Biochemist: The target is a putative PIN-family toxin component of a toxin-antitoxin system from the Patescibacteria group: MLKAVLDTNVLINGVQDEASYSFRIIKAVIEGKITAVVNRQLQQENRLKTSELIKDQGYKEFLENYYYKTEFIKRYSHENVVEWDEEDNKLIAAALDGGAKFVVTEDRDLLFLGEHKGIRMVTPQEFWRYYQENEEGASSDWQDWMKNLIGK

The starting design is a 91-residue minibinder: SSFLDFMLNTDDPELKRAMRAGANRFMDLMEVAERRGNPRLARKLERALARLVRQLARIERERDEAEAIRQLKRAFNEFRREVDAIEREAQ

Structure prediction before any mutation:
Amino acid sequence: MLKAVLDTNVLINGVQDEASYSFRIIKAVIEGKITAVVNRQLQQENRLKTSELIKDQGYKEFLENYYYKTEFIKRYSHENVVEWDEEDNKLIAAALDGGAKFVVTEDRDLLFLGEHKGIRMVTPQEFWRYYQENEEGASSDWQDWMKNLIGK
Amino acid sequence: SSFLDFMLNTDDPELKRAMRAGANRFMDLMEVAERRGNPRLARKLERALARLVRQLARIERERDEAEAIRQLKRAFNEFRREVDAIEREAQ
Repeated sequence: MLKAVLDTNVLINGVQDEASYSFRIIKAVIEGKITAVVNRQLQQENRLKTSELIKDQGYKEFLENYYYKTEFIKRYSHENVVEWDEEDNKLIAAALDGGAKFVVTEDRDLLFLGEHKGIRMVTPQEFWRYYQENEEGASSDWQDWMKNLIGK
Repeated sequence: SSFLDFMLNTDDPELKRAMRAGANRFMDLMEVAERRGNPRLARKLERALARLVRQLARIERERDEAEAIRQLKRAFNEFRREVDAIEREAQ
């Protein structure tokens, strides 16, 4: 199963449009198709920022389902990869501790870094495209779709 | 059906990837069309699907398995590219 760490900006941006890649990724986590990894520090930040910035009650309930479905990692590590941004380092640390191969983010500094210790920094669109095309990330729903398409 | 079993059970990673990518892109964008209430997008997707179904019907008649696999890869990759183009137009 595909594992990723989601930056807070992905959780916030999902409120704008149910068709957005951010929303679709979060929904796939809720449905158990993608594993979102968190540690205590990241979870606390996510809850604080989304509580502060999100006003829509329906979306708040959607995010509560997301928080319930995350894979919580008790292990805590320190990373000092992005010298100017401790919050970005927390994302990378959570990914290393949880064995996630992706950090999903809109942060340009993280995206410019590209990769660290086998962990790829990707946009929501890049991550969603990878999920759709890879056997490890893809759901089995496509085979059921094929069965219905061919007609029996 | 035996054709469905052939497609799903053939040991060809490129074919599996093409089928999965095409199916997932279509299902995802159709869900978007429904959520936004966009019947024009849905109709474009349905036309793309109809073209794929016609190609599959032709390929089903192919007796050479290697040629059928080549034609299936081409058909699903074309379908995926068509769905991607529809998405770009809708953005």

Where do they meet?

Structural biologist: Along the target's polar stretch from Q16 to R24 and its C-terminal region from Q125 to I150, which includes hydrophobic W142, W145, M146 and L149. The binder's helix 2 spans both. Every structure and binding effect here is computed rather than measured.

Biochemist: Is the effect of the binder replacement R36E on affinity positive, negative, or null?

Structural biologist: Negative, by prediction. R36, on helix 2, forms a salt bridge with target D17. Glutamate probably turns that attraction into repulsion, and the mutant cannot be placed reliably.

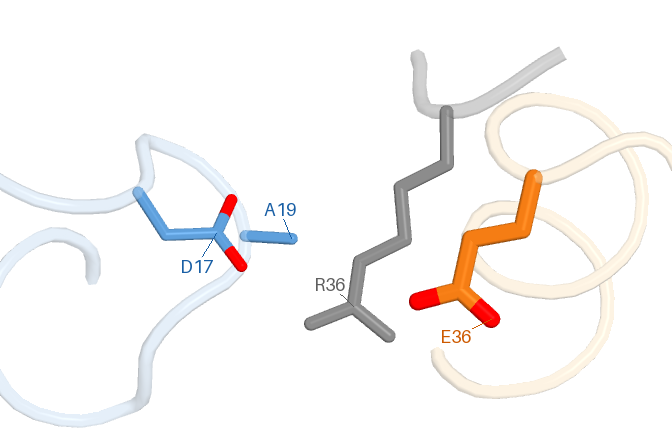
R36E near target D17 and A19, with the old side chain gray, the new one orange and target residues blue. Here and below, any dashes link polar atoms that lie close in one sampled model; the text goes by what most predictions agree on, which may be fewer bonds.

Biochemist: After R25K, how well does this binder bind?

Structural biologist: Probably less well, according to the model. R25, on helix 2, lies against target R129, hydrogen-bonds to Q132 and pairs with E133. Lysine keeps the charge but may not reproduce arginine's hydrogen bonding; its binding mode is uncertain.

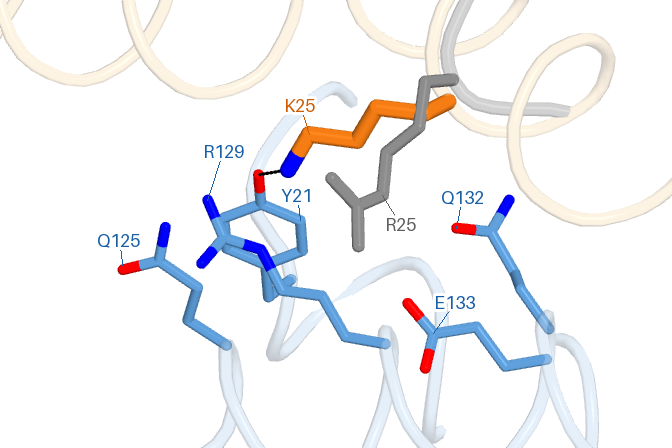
R25K with target R129, Q132 and E133.

Biochemist: Consider R35A/R36E. Does it raise, lower, or preserve binding?

Structural biologist: It is predicted to lower it, with no dependable pose. Binder R35 loses the side chain that pairs with target E18, but R36E is already harmful alone, so R35A cannot be judged.

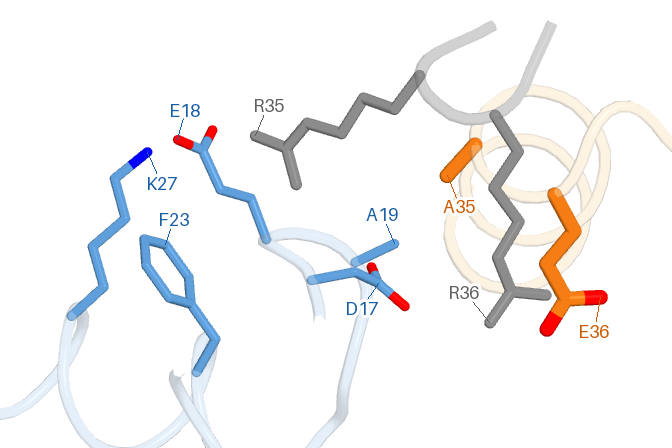
R35A/R36E with target D17, E18 and K27.

Biochemist: Relative to the running best, is A23K/Q91G a tighter or looser binder?

Structural biologist: Looser, in the prediction, and its placement is unresolved. A23, on helix 2, nestles against target W142 and W145, while terminal Q91 only grazes target Y21. A long, charged lysine probably fits poorly there, though neither replacement is isolated.

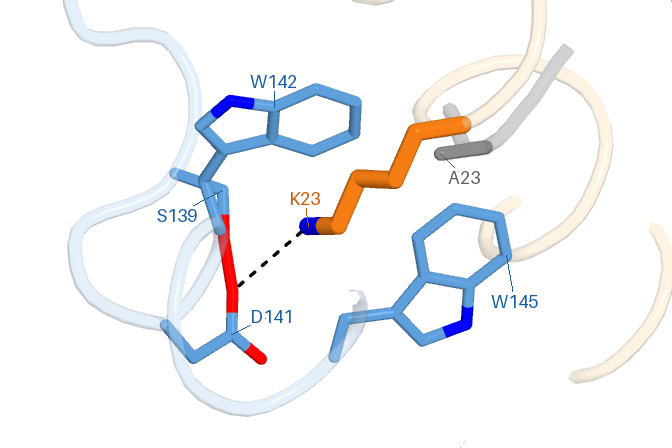
A23K with target W142 and W145.

Biochemist: In terms of binding, is N24F an improvement or a regression?

Structural biologist: A predicted improvement, and the new running best. N24, on helix 2, hydrogen-bonds to the backbone of target Q132. Phenylalanine gives up that bond but lies against Q132, A138 and W142, so the added nonpolar packing seems worth more. Binder R20 also shifts its backbone partners from target E133 to Q132 and E135.

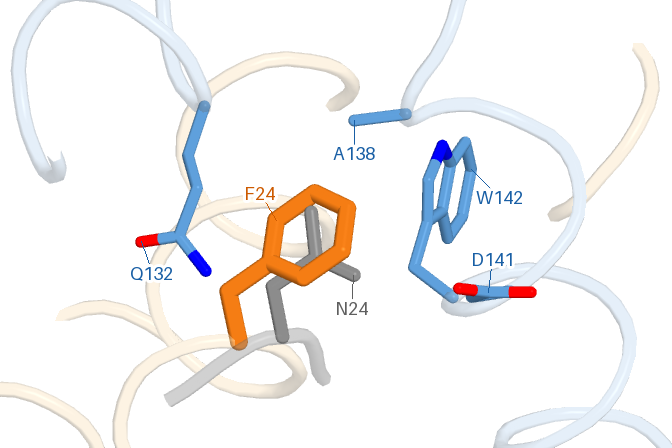
N24F with target Q132, A138 and W142.

Biochemist: What effect does F26I have on affinity?

Structural biologist: A negative one, as computed. Both side chains touch target W145 from helix 2, but with isoleucine, binder F79 loses its own contact with W145. The larger ring may support the packing around that tryptophan.

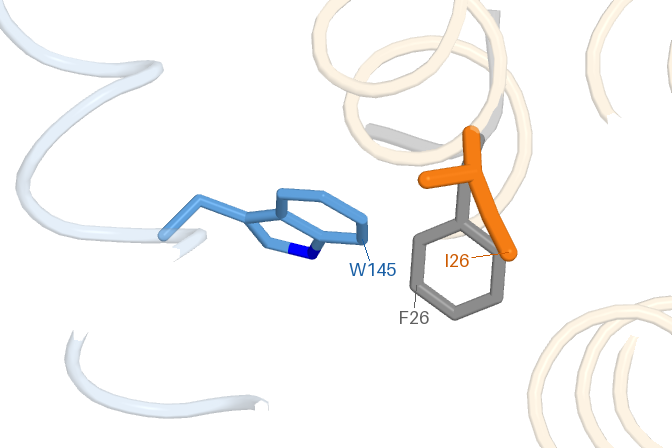
F26I with target W145.

Biochemist: How well does the binder do after D28N?

Structural biologist: It is expected to bind better, and becomes the running best. D28, on helix 2, forms a salt bridge with target R24 and hydrogen-bonds to W128 and Q132. Asparagine hydrogen-bonds to R24 and Q132 and adds packing against Y21. A neutral amide may be easier to bury here than a charge.

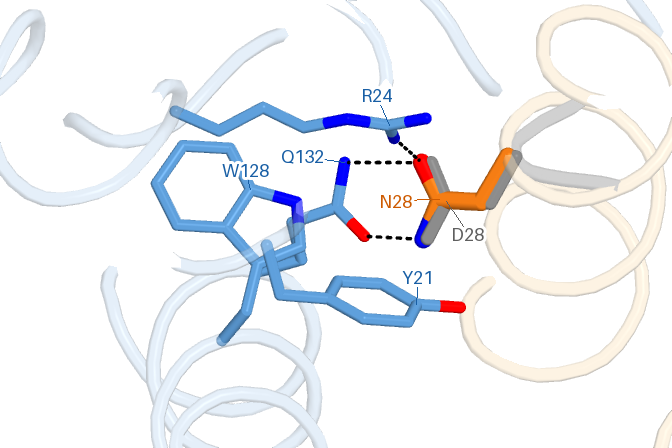
D28N with target Y21, R24, W128 and Q132.

Biochemist: Consider F26V/V53Y. What happens to binding?

Structural biologist: Predicted binding falls sharply. V26 still touches target W145, but Y53, on helix 3, scarcely reaches target L149, which valine packs against. Binder L4 and M7 also lose target M146. Shrinking one side chain while enlarging another probably distorts the hydrophobic face.

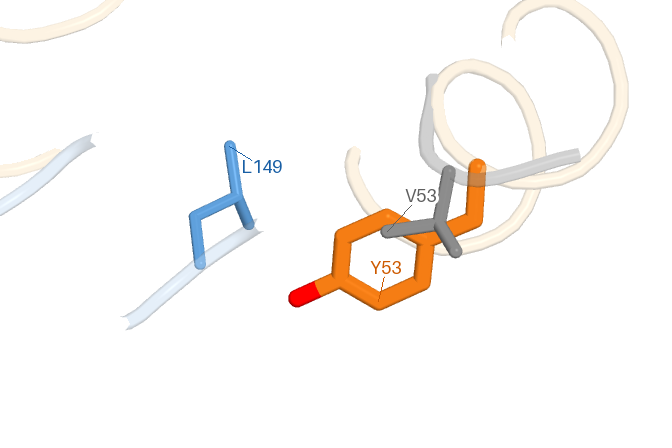
V53Y with target L149.

Biochemist: Is R35E/R36Y tighter or looser than the running best?

Structural biologist: Looser, the model says. The salt bridges to target E18 and D17 disappear, and neither new residue holds a lasting contact. An acid and an aromatic ring seem poor partners for this acidic loop.

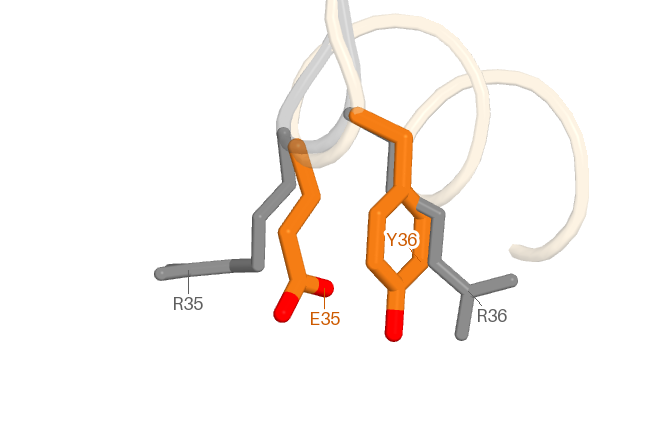
R35E/R36Y, with the old binder laid onto the new pose and no target residue close enough to draw.

Biochemist: Is E31D an improvement or a regression?

Structural biologist: A predicted regression. E31, on helix 2, only brushes target E18, A19 and R24. Aspartate gains a salt bridge with R24, while binder R35 loses touch with target D17. These contacts don't clearly explain the decline.

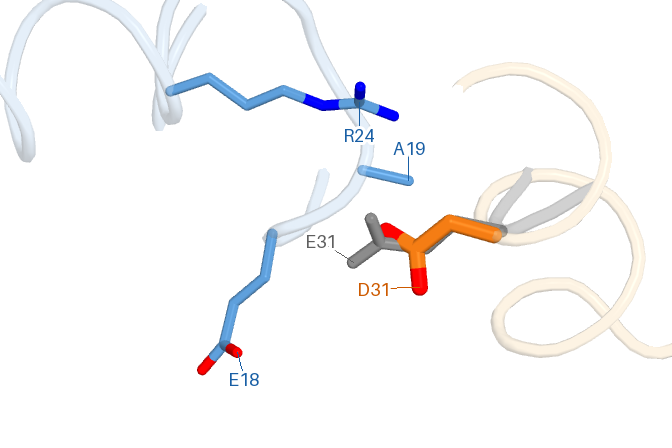
E31D with target E18, A19 and R24.

Biochemist: Is the effect of K16I/L29V positive, negative, or null?

Structural biologist: Positive in the prediction, so this mutant is the running best. Both positions are on helix 2. Isoleucine, like lysine, rests on target W142, perhaps a better home for an uncharged side chain. Position 29 has no stable target contact either way, and binder L56 now reaches target I150. Neither replacement can take sole credit.

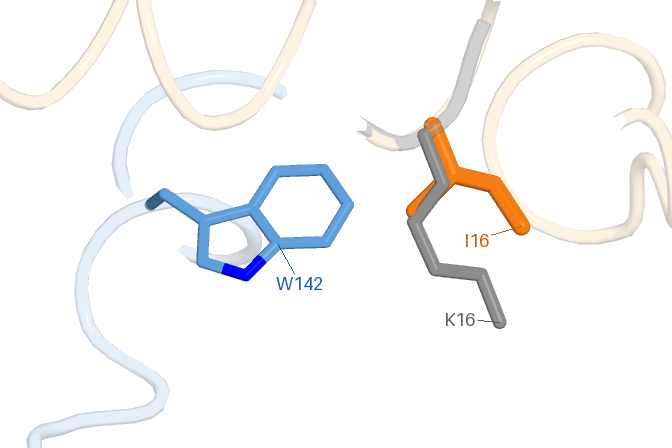
K16I with target W142.

Biochemist: After E31D on this background, how well does it bind?

Structural biologist: Probably less well, by computation. E31 now pairs with target R24, as does the aspartate, while binder L56 loses target I150. Aspartate's shorter reach or weaker helix preference could explain both E31D results.

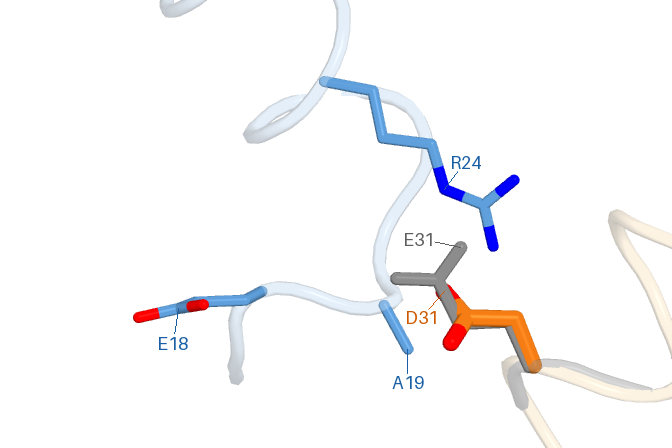
E31D on the updated binder, with target E18, A19 and R24.

Biochemist: Does R36Q/V53A raise, lower, or preserve binding?

Structural biologist: It lowers predicted binding greatly. Glutamine loses the salt bridge to target D17, and alanine hardly reaches target L149, although binder L52 and L56 pick up that contact. Both parts of the site are disturbed, so the blame cannot be divided.

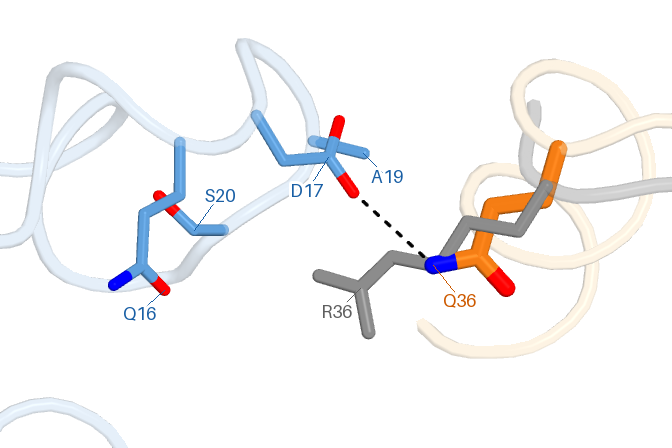
R36Q with target D17 and A19.

Biochemist: Is R35A/A50Q tighter or looser?

Structural biologist: Neither; computed affinity roughly matches the running best, which stays. A35 gives up the salt bridge to target E18, and position 50, on helix 3, holds no target contact before or after. That bridge looks dispensable, unless A50Q compensates.

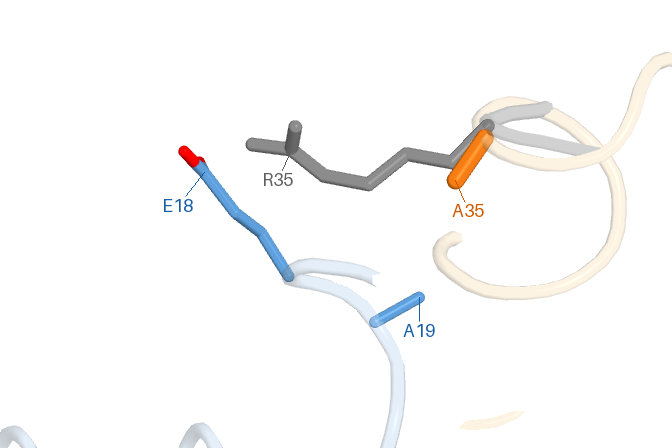
R35A with target E18 and A19.

Biochemist: Is R51K an improvement or a regression?

Structural biologist: Neither; it is modelled as on par and isn't kept. This helix 3 position keeps its charge and engages the target with neither side chain.

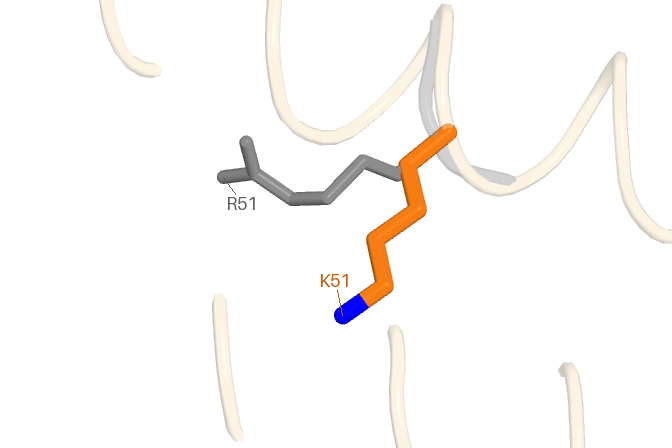
R51K, with no target residue close enough to draw.

Biochemist: What is the effect of D11K on affinity?

Structural biologist: Essentially null, as predicted, so it isn't carried forward. This loop position makes no persistent target contact, which probably explains why reversing its charge is tolerated.

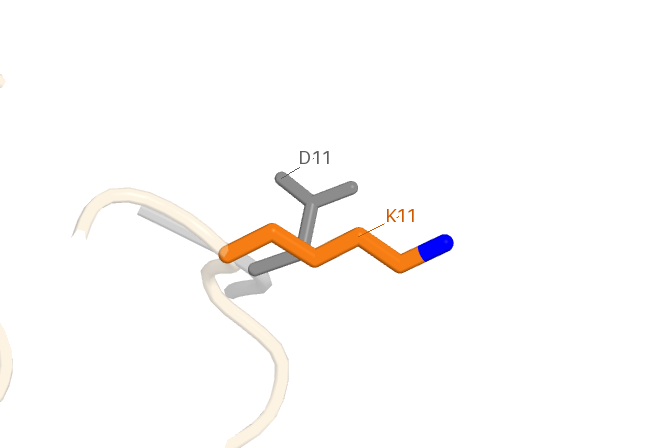
D11K, with no target residue within drawing range.

Biochemist: After R61K/I86L, how well does it bind?

Structural biologist: Probably about as well, in the model, so the running best stands. These conservative replacements, on helices 3 and 4, have no regular target partners, though binder L8 gains a contact with target W142.

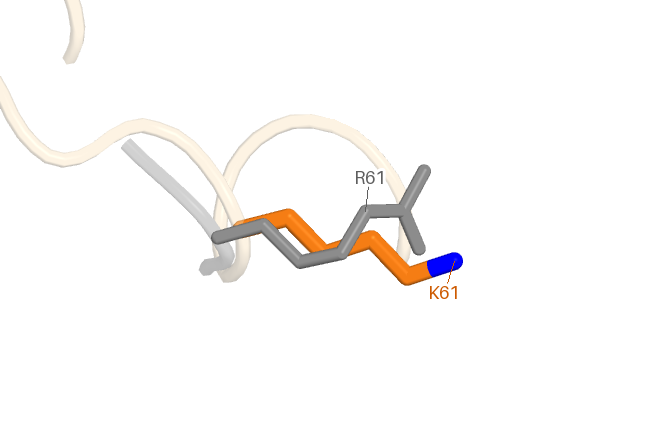
R61K, with no target residue near enough to show.

Biochemist: Which design is best overall?

Structural biologist: The one carrying K16I/N24F/D28N/L29V, with a confidently modelled interface and far better predicted binding than the start: SSFLDFMLNTDDPELIRAMRAGAFRFMNVMEVAERRGNPRLARKLERALARLVRQLARIERERDEAEAIRQLKRAFNEFRREVDAIEREAQ

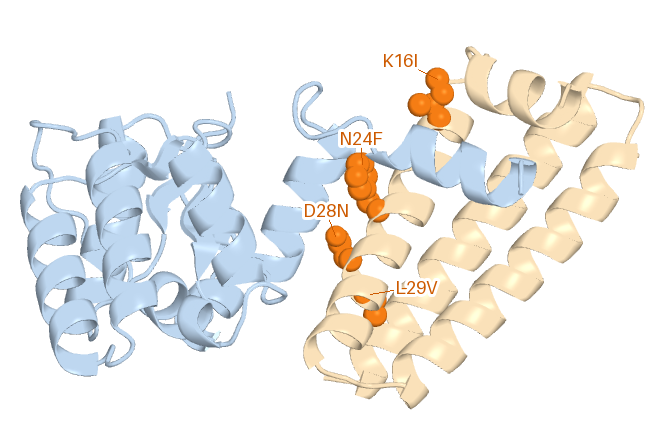
The final complex, with the target pale blue, the binder pale orange and side chains differing from the start as orange spheres.

Biochemist: So what does this target want from a binder?

Structural biologist: The predictions favor a close-fitting hydrophobic face. Binder I16, M19, a small A23, aromatic F24 and F26, and M27 cover target W142 and W145. Binder L4, M7, L8, L49, V53, L56, F76 and F79 extend that face over target W145, M146, L149 and I150.

On the polar side, they favor binder R36 against target D17, R25 against target E133, and neutral N28 with E31 at target R24. Binder R20 bonds to the target backbone, and D84 and E87 pair with target R129, though these three are untested. Binder R35 appears more forgiving, as do positions 11, 51, 61 and 86.

They argue against an acid at binder position 36, lysine at 25, aspartate at 31 and smaller branched residues at 26. Less certainly, since these changes come paired with others, they disfavor lysine at 23 and either tyrosine or alanine at 53.